Target, a class I SAM-dependent methyltransferase from Microbacteriaceae: MIDAGCGPGHWTDLLTRQGLTARGIDQVPEFIAHARDTFPAADFATGSLESLPADTGSVGGILSWYSLIHYEPNALQVPLREFGRVIRPGGALLVGFFEGPVVERFAHAVTPAYRWPVEAIGAELGRAGFDVVESHVRRAENQRPQAAVSARRRTAR

Starting binder, a nanobody (VHH): QVQLQESGGGSVQPGGSLTLSCAASGYTDGYYEVGWFRQAPGKENEGVAAILRDVDYATYADSVKGRFTISRDNAKDTVYLRMNSLKPEDTAIYYCASFVPNLRTGLIDEYWGQGTQVTVSS

Here is the predicted structure of the unmutated complex.
Amino acid sequence: MIDAGCGPGHWTDLLTRQGLTARGIDQVPEFIAHARDTFPAADFATGSLESLPADTGSVGGILSWYSLIHYEPNALQVPLREFGRVIRPGGALLVGFFEGPVVERFAHAVTPAYRWPVEAIGAELGRAGFDVVESHVRRAENQRPQAAVSARRRTAR
Amino acid sequence: QVQLQESGGGSVQPGGSLTLSCAASGYTDGYYEVGWFRQAPGKENEGVAAILRDVDYATYADSVKGRFTISRDNAKDTVYLRMNSLKPEDTAIYYCASFVPNLRTGLIDEYWGQGTQVTVSS
């Protein structure tokens, strides 16, 4: 399992402590250096979400937890197709993201971030060879709307 | 529970300097990012600079690179934004914000200060 865009490594650590074989990947070397120092029992590597350091069909799943939010909408297929390459047929993809009624830019960090309708993320996943299994939207009064989509890599093609 | 308080805003002439402070309280522990955002009248809120508490990694908007420096003093739980070579375009309300992943819920909690005015005028 890959934690794609793991940041300082907290989710990779959680998965590892729960007994999963997990590897955290992030393009920011400072995050990986910190993650290795903080969580020495977990596995981390520097890498790009657009060219993951993994063989085709070699992993059972990918966690992408708020790691796609800075992609321009017209560039989102690049990492999604790489996820489809690396995940074996029938394998799992879980995506966490900011939800909204339309695809639009918003201020979340220094780099612009995008919020997405669940259906729009689902369409992008479909174009990348995934079938959506389940989606959840969570709204709370003092939090921005957030969503998760779980999907499976198609087995036939 | 997390509270952020900005200070250091004010009026300055073009080419001048100001340093903003963001005092943070109520953190329990863990990784979090503290960032400066600004909103000028009639414009969208925009990110200016951000720094992680425990990782030596800072980011800057293109419009402020080379003029602004973000830093932290973890002993004081304070983040600073040193603003040099100020321009009229930098006039805005500056907000300190923090984004904290909640590992129990999987959601990102967000906290904002009340803002401090920076005015750059001749």

The site spans helical target residues (H10, W11, E30, F31, H34), strand residues (including W65, F98, R138, Q146) and loops (including P8, V28, Y66, A107 to V110, Q143, R144). The binder's CDR1 and CDR2 face the helical part, while CDR3 reaches from target W11 across the strands to R144.

All structures and effects on binding described here are computed predictions, not laboratory measurements. Numbering runs sequentially along each chain, without an antibody scheme. Mutations are always in the binder, and each design is made from and compared with the working design, the best so far.

## Design 1: CDR1 and CDR3

Q: What does Y31->S + G106->F do?

A: The modelled interface deteriorates. Serine keeps target H10 but loses the tyrosine's contact with P8. F106 retains the backbone hydrogen bond to target W65 and adds packing against W11, L63, L94 and others, while binder D109 trades its bond to target Q143 for a salt bridge with R138. Extra contacts do not guarantee a better fit.

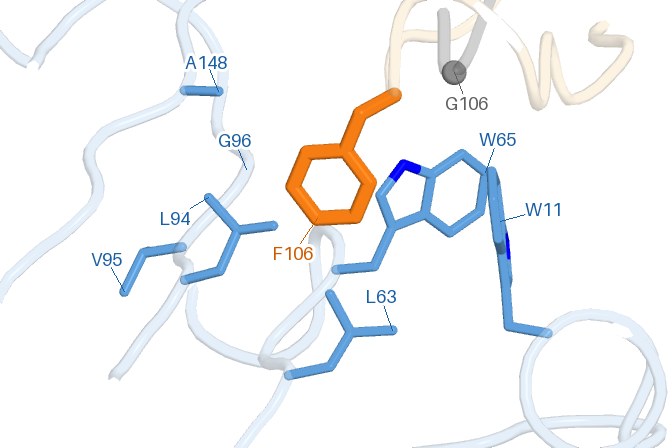
G106->F near target W11, W65 and L94, with the old side chain gray, the new one orange and target residues blue. Only one of the repeated predictions is pictured each time, with dashes for its possible hydrogen bonds; the text goes by what most predictions agree on, which may be fewer bonds.

## Design 2: CDR2

Q: How does A50->Y + V55->S fare?

A: The modelled interface deteriorates sharply. No reliable pose emerges, so the new contacts are unknown. V55 had nestled against target E30, F31 and H34, and A50 only grazed target V110. Lost nonpolar packing or crowding by tyrosine could be responsible.

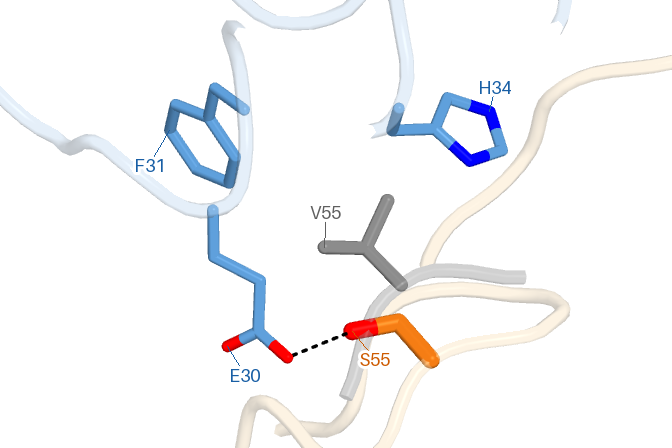
V55->S beside target E30, F31 and H34.

## Design 3: CDR3

Q: What follows from G106->I + E110->G?

A: This pair makes the modelled interface deteriorate. Isoleucine adds packing on target W11 and W65, but binder L103 loses target H10. G110 forms a backbone hydrogen bond to target Q143, yet cannot replace the glutamate's salt bridge with R144, a plausible cost.

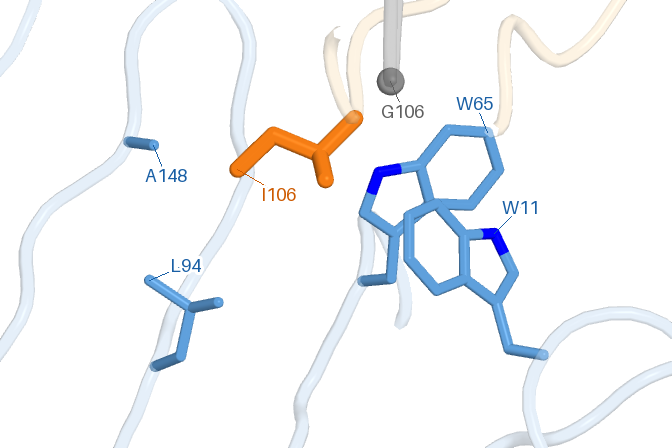
G106->I among target W11, W65, L94 and A148.

## Design 4: CDR1 and CDR3

Q: What happens with Y31->V + F99->W?

A: The modelled interface holds about level. Valine preserves packing on target P8 and H10 and adds H34. Tryptophan still lies against target H108 and now hydrogen-bonds to it. Both seem tolerated, and neither is kept.

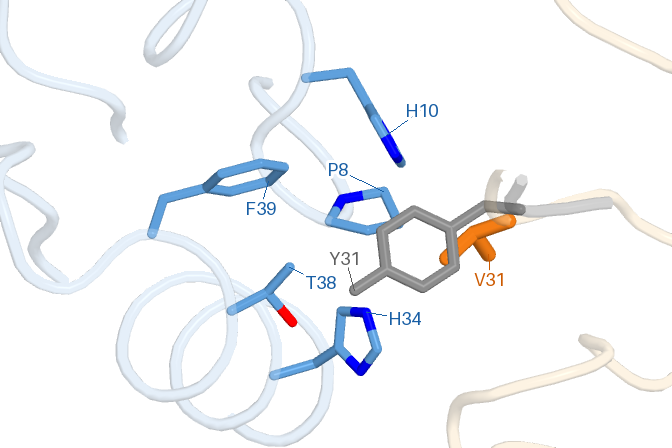
Y31->V near target P8, H10 and H34.

## Design 5: CDR3

Q: Where does F99->E + G106->I lead?

A: To a modelled interface that deteriorates. E99 gains a hydrogen bond to target H108 and a salt bridge with R144, and I106 meets target W11, L94 and A148. However, binder V55 loses target F31, and the L103 and D109 contacts with target H10 and Q143 disappear. Bulk at 106 may displace its neighbours.

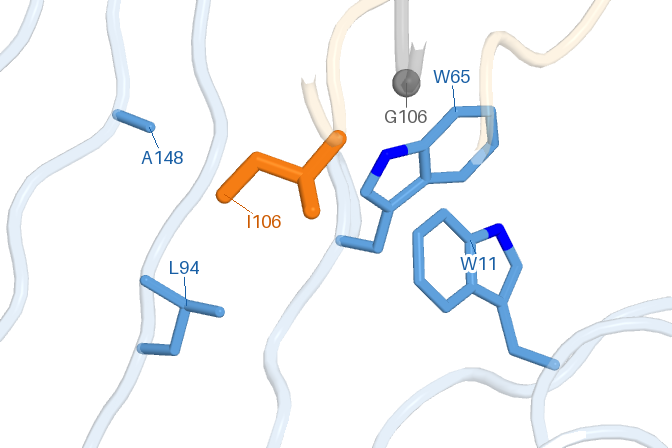
G106->I with target W11, W65, L94 and A148.

## Design 6: CDR2 and CDR3

Q: What comes of L52->F + Y57->E + F99->Y + L103->A?

A: The modelled interface deteriorates severely. F52 and Y99 keep their partners, target F31 and H108, and Y99 adds a bond to target R144. But E57 gives up target V28 and brings negative charge near E30, while alanine no longer reaches target H10 and W11. Repulsion and lost packing are the likely causes.

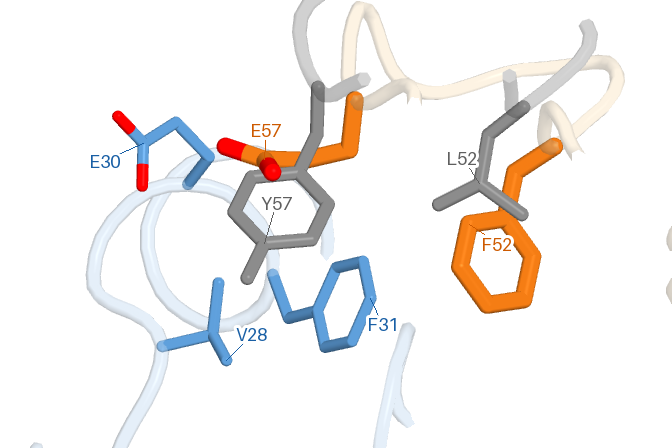
Y57->E and L52->F facing target V28, E30 and F31.

## Design 7: CDR2 and CDR3

Q: What is the effect of L52->M + F99->I?

A: The modelled interface improves, and this becomes the working design. Methionine takes over the contact with target F31, and isoleucine that with H108. Binder E110 gains a hydrogen bond to target H108, perhaps because the smaller residue at 99 leaves room, though neither mutation is tested alone.

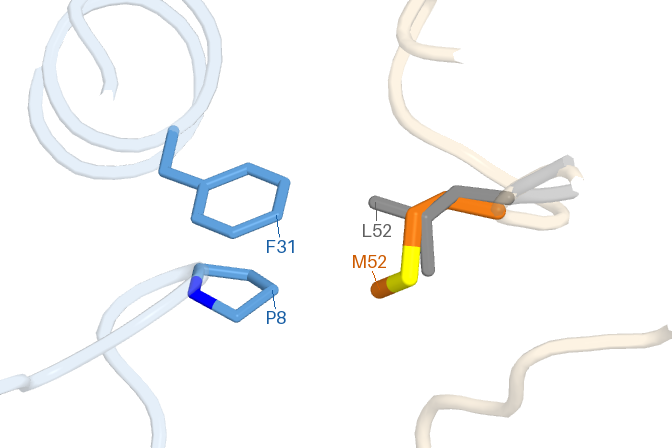
L52->M near target P8 and F31.

## Design 8: CDR2 and CDR3

Q: How does M52->D + P101->G compare?

A: The modelled interface is essentially unchanged, and the working design stays. Aspartate still touches target F31, although binder D54 loses its backbone bond to target H34. Position 101 has no stable contact either way. Position 52 apparently need not be hydrophobic.

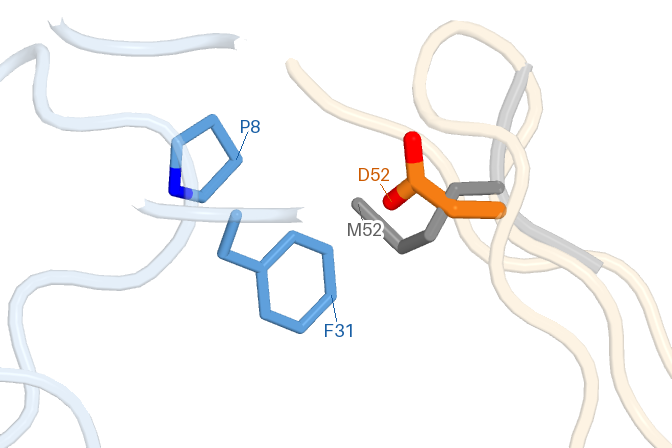
M52->D beside target P8 and F31.

## Design 9: CDR2

Q: What does A50->V + Y57->H bring?

A: Here the modelled interface deteriorates. Valine makes fuller contact with target V110, but histidine covers only V28 and F31, dropping E30. The larger tyrosine ring may suit this helix surface better, or position 50 may need to stay small.

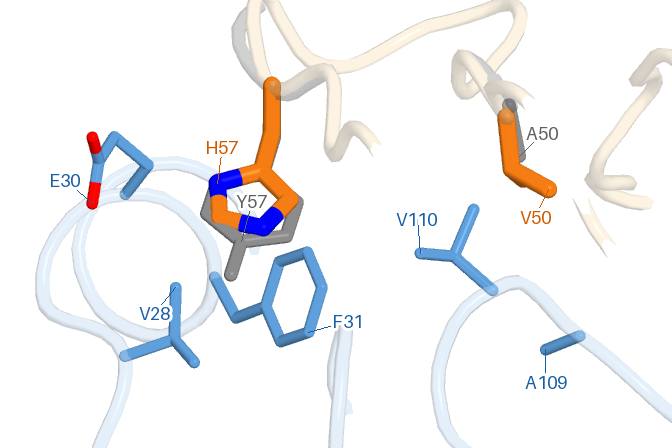
Y57->H and A50->V with target V28, E30, F31 and V110.

## Design 10: CDR2 and CDR3

Q: What results from D54->E + D56->K + A58->T + N102->R?

A: The modelled interface improves, and all four mutations are carried forward. D54 offered only a backbone hydrogen bond to target H34, whereas the longer glutamate packs against and hydrogen-bonds to both H10 and H34. Positions 56 and 102 still just brush target E30 and W11, and 58 has no lasting contact. E54 is therefore the likeliest contributor, though not isolated.

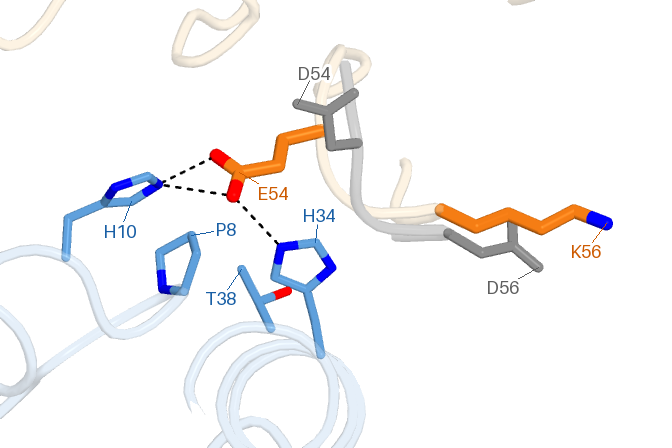
D54->E and D56->K, shown with target H10 and H34.

## Design 11: CDR2 and CDR3

Q: What about E54->D + V55->Q + I99->T + L103->M?

A: A large deterioration of the modelled interface follows. D54 hardly reaches target H34, Q55 keeps only H34 of the valine's partners, and T99 nearly leaves target H108. Methionine retains target H10 and W11 and adds L14, but that seemingly cannot offset thinner packing elsewhere.

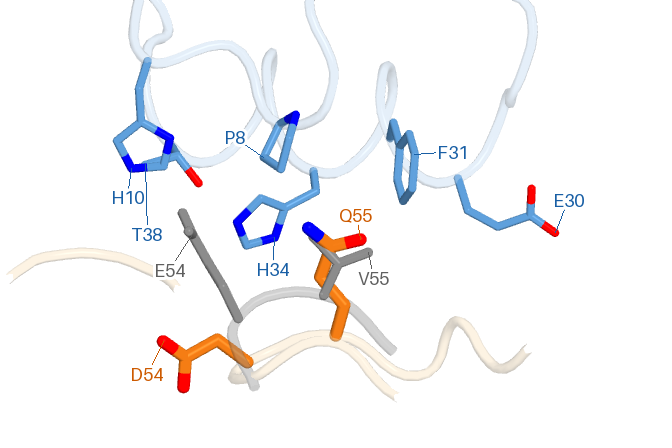
V55->Q and E54->D near target P8, H10, E30, F31 and H34.

## Design 12: CDR2 and CDR3

Q: What does the reversion E54->D + R102->N do?

A: The modelled interface deteriorates. Aspartate falls back to the backbone bond with target H34, and binder E110 and Y111 lose target N142. Position 102 skims target W11 as before. K56 and T58 are thus not enough to hold the gain, and the contacts point to the reach of E54.

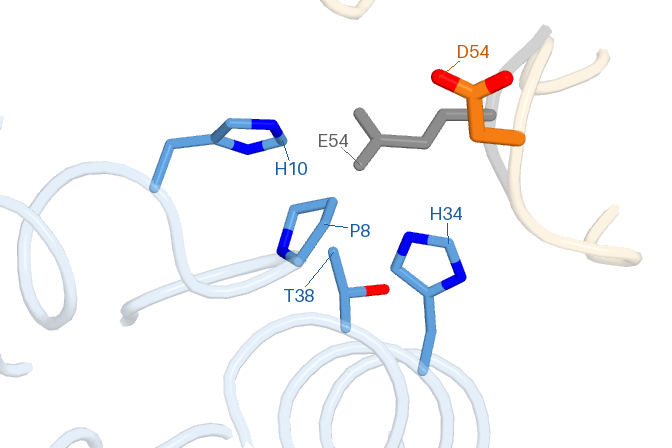
E54->D beside target H10 and H34.

## Design 13: CDR3

Q: How does L103->T + D109->L turn out?

A: With these two, the modelled interface deteriorates. The shorter, polar threonine leaves target H10 and scarcely meets W11. L109 rests against target Q143, but its side chain cannot hydrogen-bond as aspartate did. Either loss could matter.

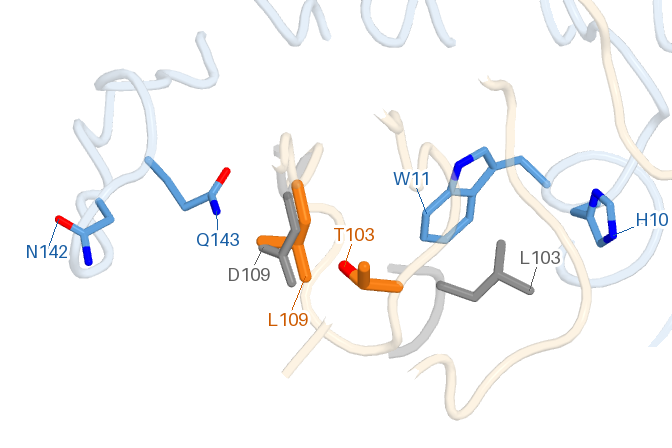
L103->T and D109->L with target H10, W11, N142 and Q143.

## Design 14: CDR2 and CDR3

Q: What changes with R53->S + P101->H?

A: The modelled interface improves, giving a new working design. Neither position contacts the target consistently, before or after, so direct contacts do not explain this. Elsewhere, binder I99 gains target A109, and binder E110 bonds through its backbone to target Q143 as D109 shifts from bonding to packing there. Altered loop shape is one possibility.

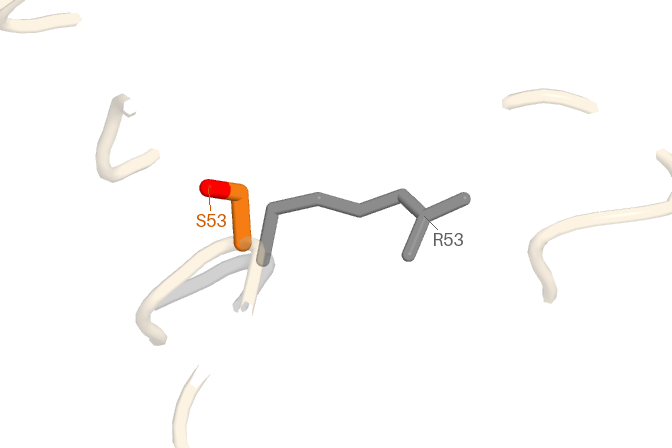
R53->S, with no target residue close enough to be drawn.

## Design 15: CDR1 and CDR3

Q: What is the outcome of Y31->R + I108->M?

A: The modelled interface deteriorates. Both positions keep their partners: target P8 and H10 for 31, and Y66, F98 and Q146 for 108. Binder I99 loses target A109, however, and binder L103 loses target W11. The more flexible side chains may seat the loops less well.

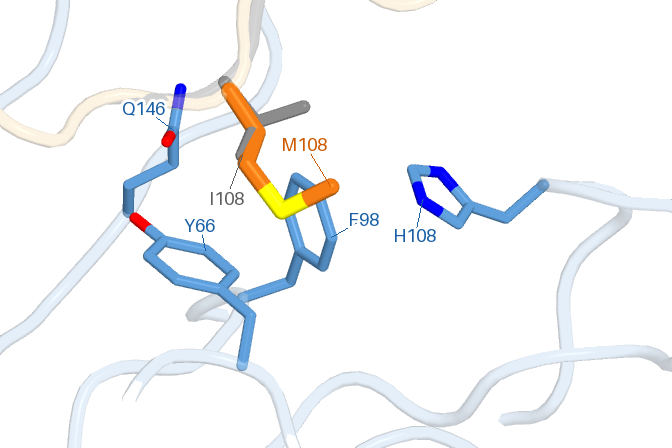
I108->M among target Y66, F98, H108 and Q146.

## Design 16: CDR2 and CDR3

Q: How does E54->D + Y57->D + L103->Y + D109->N perform?

A: The modelled interface deteriorates greatly. D54 loses target H10, Y103 loses target W11, and D57 replaces all the ring's packing with a negative charge near target E30. N109 gains a hydrogen bond to target Q143, evidently too little. As in design 6, an acid at 57 probably repels the target's glutamate.

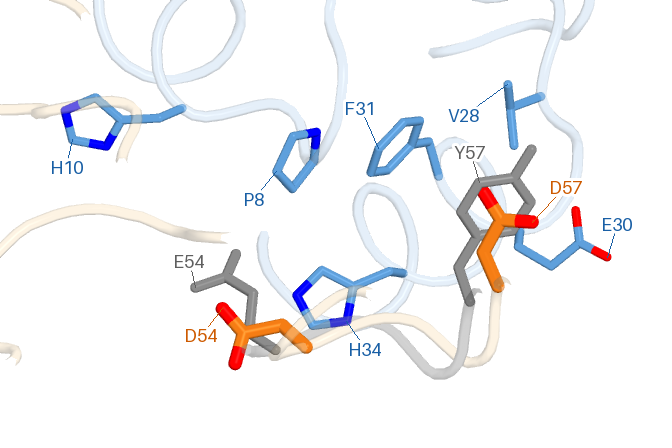
E54->D and Y57->D facing target H10, V28, E30, F31 and H34.

## Design 17: CDR1 and CDR3

Q: Where does Y31->L + G106->R leave the interface?

A: It deteriorates markedly in the model. Leucine keeps target P8 and H10. Arginine lies against target W11 and W65, while binder L103 loses W11 and binder E110 loses its backbone bond to target Q143. A long, charged side chain probably fits poorly in this largely nonpolar spot.

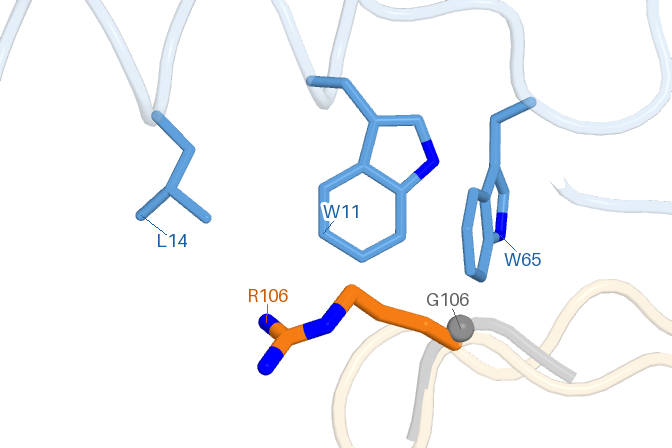
G106->R beside target W11, L14 and W65.

## Design 18: all three CDRs

Q: What does Y31->V + T59->M + D109->L + E110->K produce?

A: A deterioration of the modelled interface. V31 loses target P8, while M59 and L109 keep target V110 and Q143. Lysine hydrogen-bonds to the backbone of target A107 and H108 but forfeits the salt bridge with R144, making the charge reversal a likely contributor.

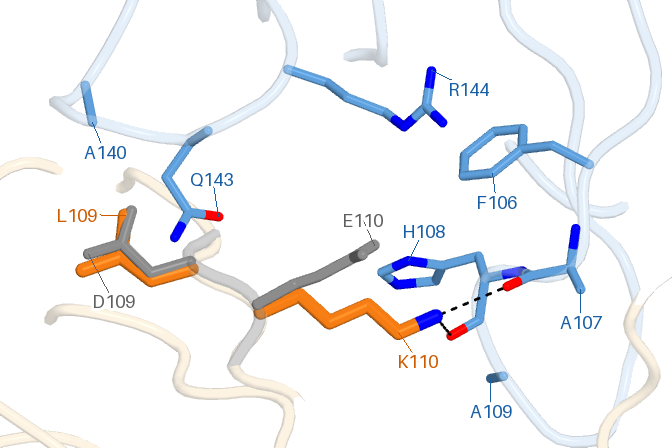
E110->K and D109->L near target A107, H108, Q143 and R144.

## What this target wants

The overall best is design 14, whose modelled interface is confident and greatly improved over the start. It carries L52->M + R53->S + D54->E + D56->K + A58->T + F99->I + P101->H + N102->R.

Final sequence: QVQLQESGGGSVQPGGSLTLSCAASGYTDGYYEVGWFRQAPGKENEGVAAIMSEVKYTTYADSVKGRFTISRDNAKDTVYLRMNSLKPEDTAIYYCASIVHRLRTGLIDEYWGQGTQVTVSS

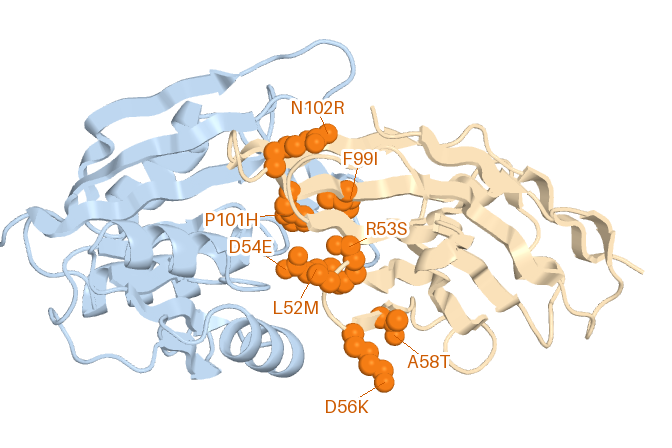
The whole final complex, with the target pale blue, the binder pale orange and side chains that differ from the start as orange spheres.

Because mutations came in groups, these preferences are inferred. On the helical side, the predictions favor a glutamate at binder 54 that reaches target H10 and H34, a compact nonpolar V55 and aromatic Y57 over target F31, and leucine at 103 against target H10 and W11. Binder positions 31 and 52 appear more tolerant.

Across the strands and loops, they favor glycine at binder 106, bonding through its backbone to target W65, and a branched hydrophobic I108 against target Y66 and F98. Target H108 suits a hydrophobic residue at binder 99, and target R144 an acid at binder 110. Binder F37 and L107, never varied, add packing on target A107 to A109 and on R138 and Q146, respectively.

The predictions argue against acids at binder 57, polar residues at 55, short side chains at 103, bulk at 106 and removing the negative charge at 110.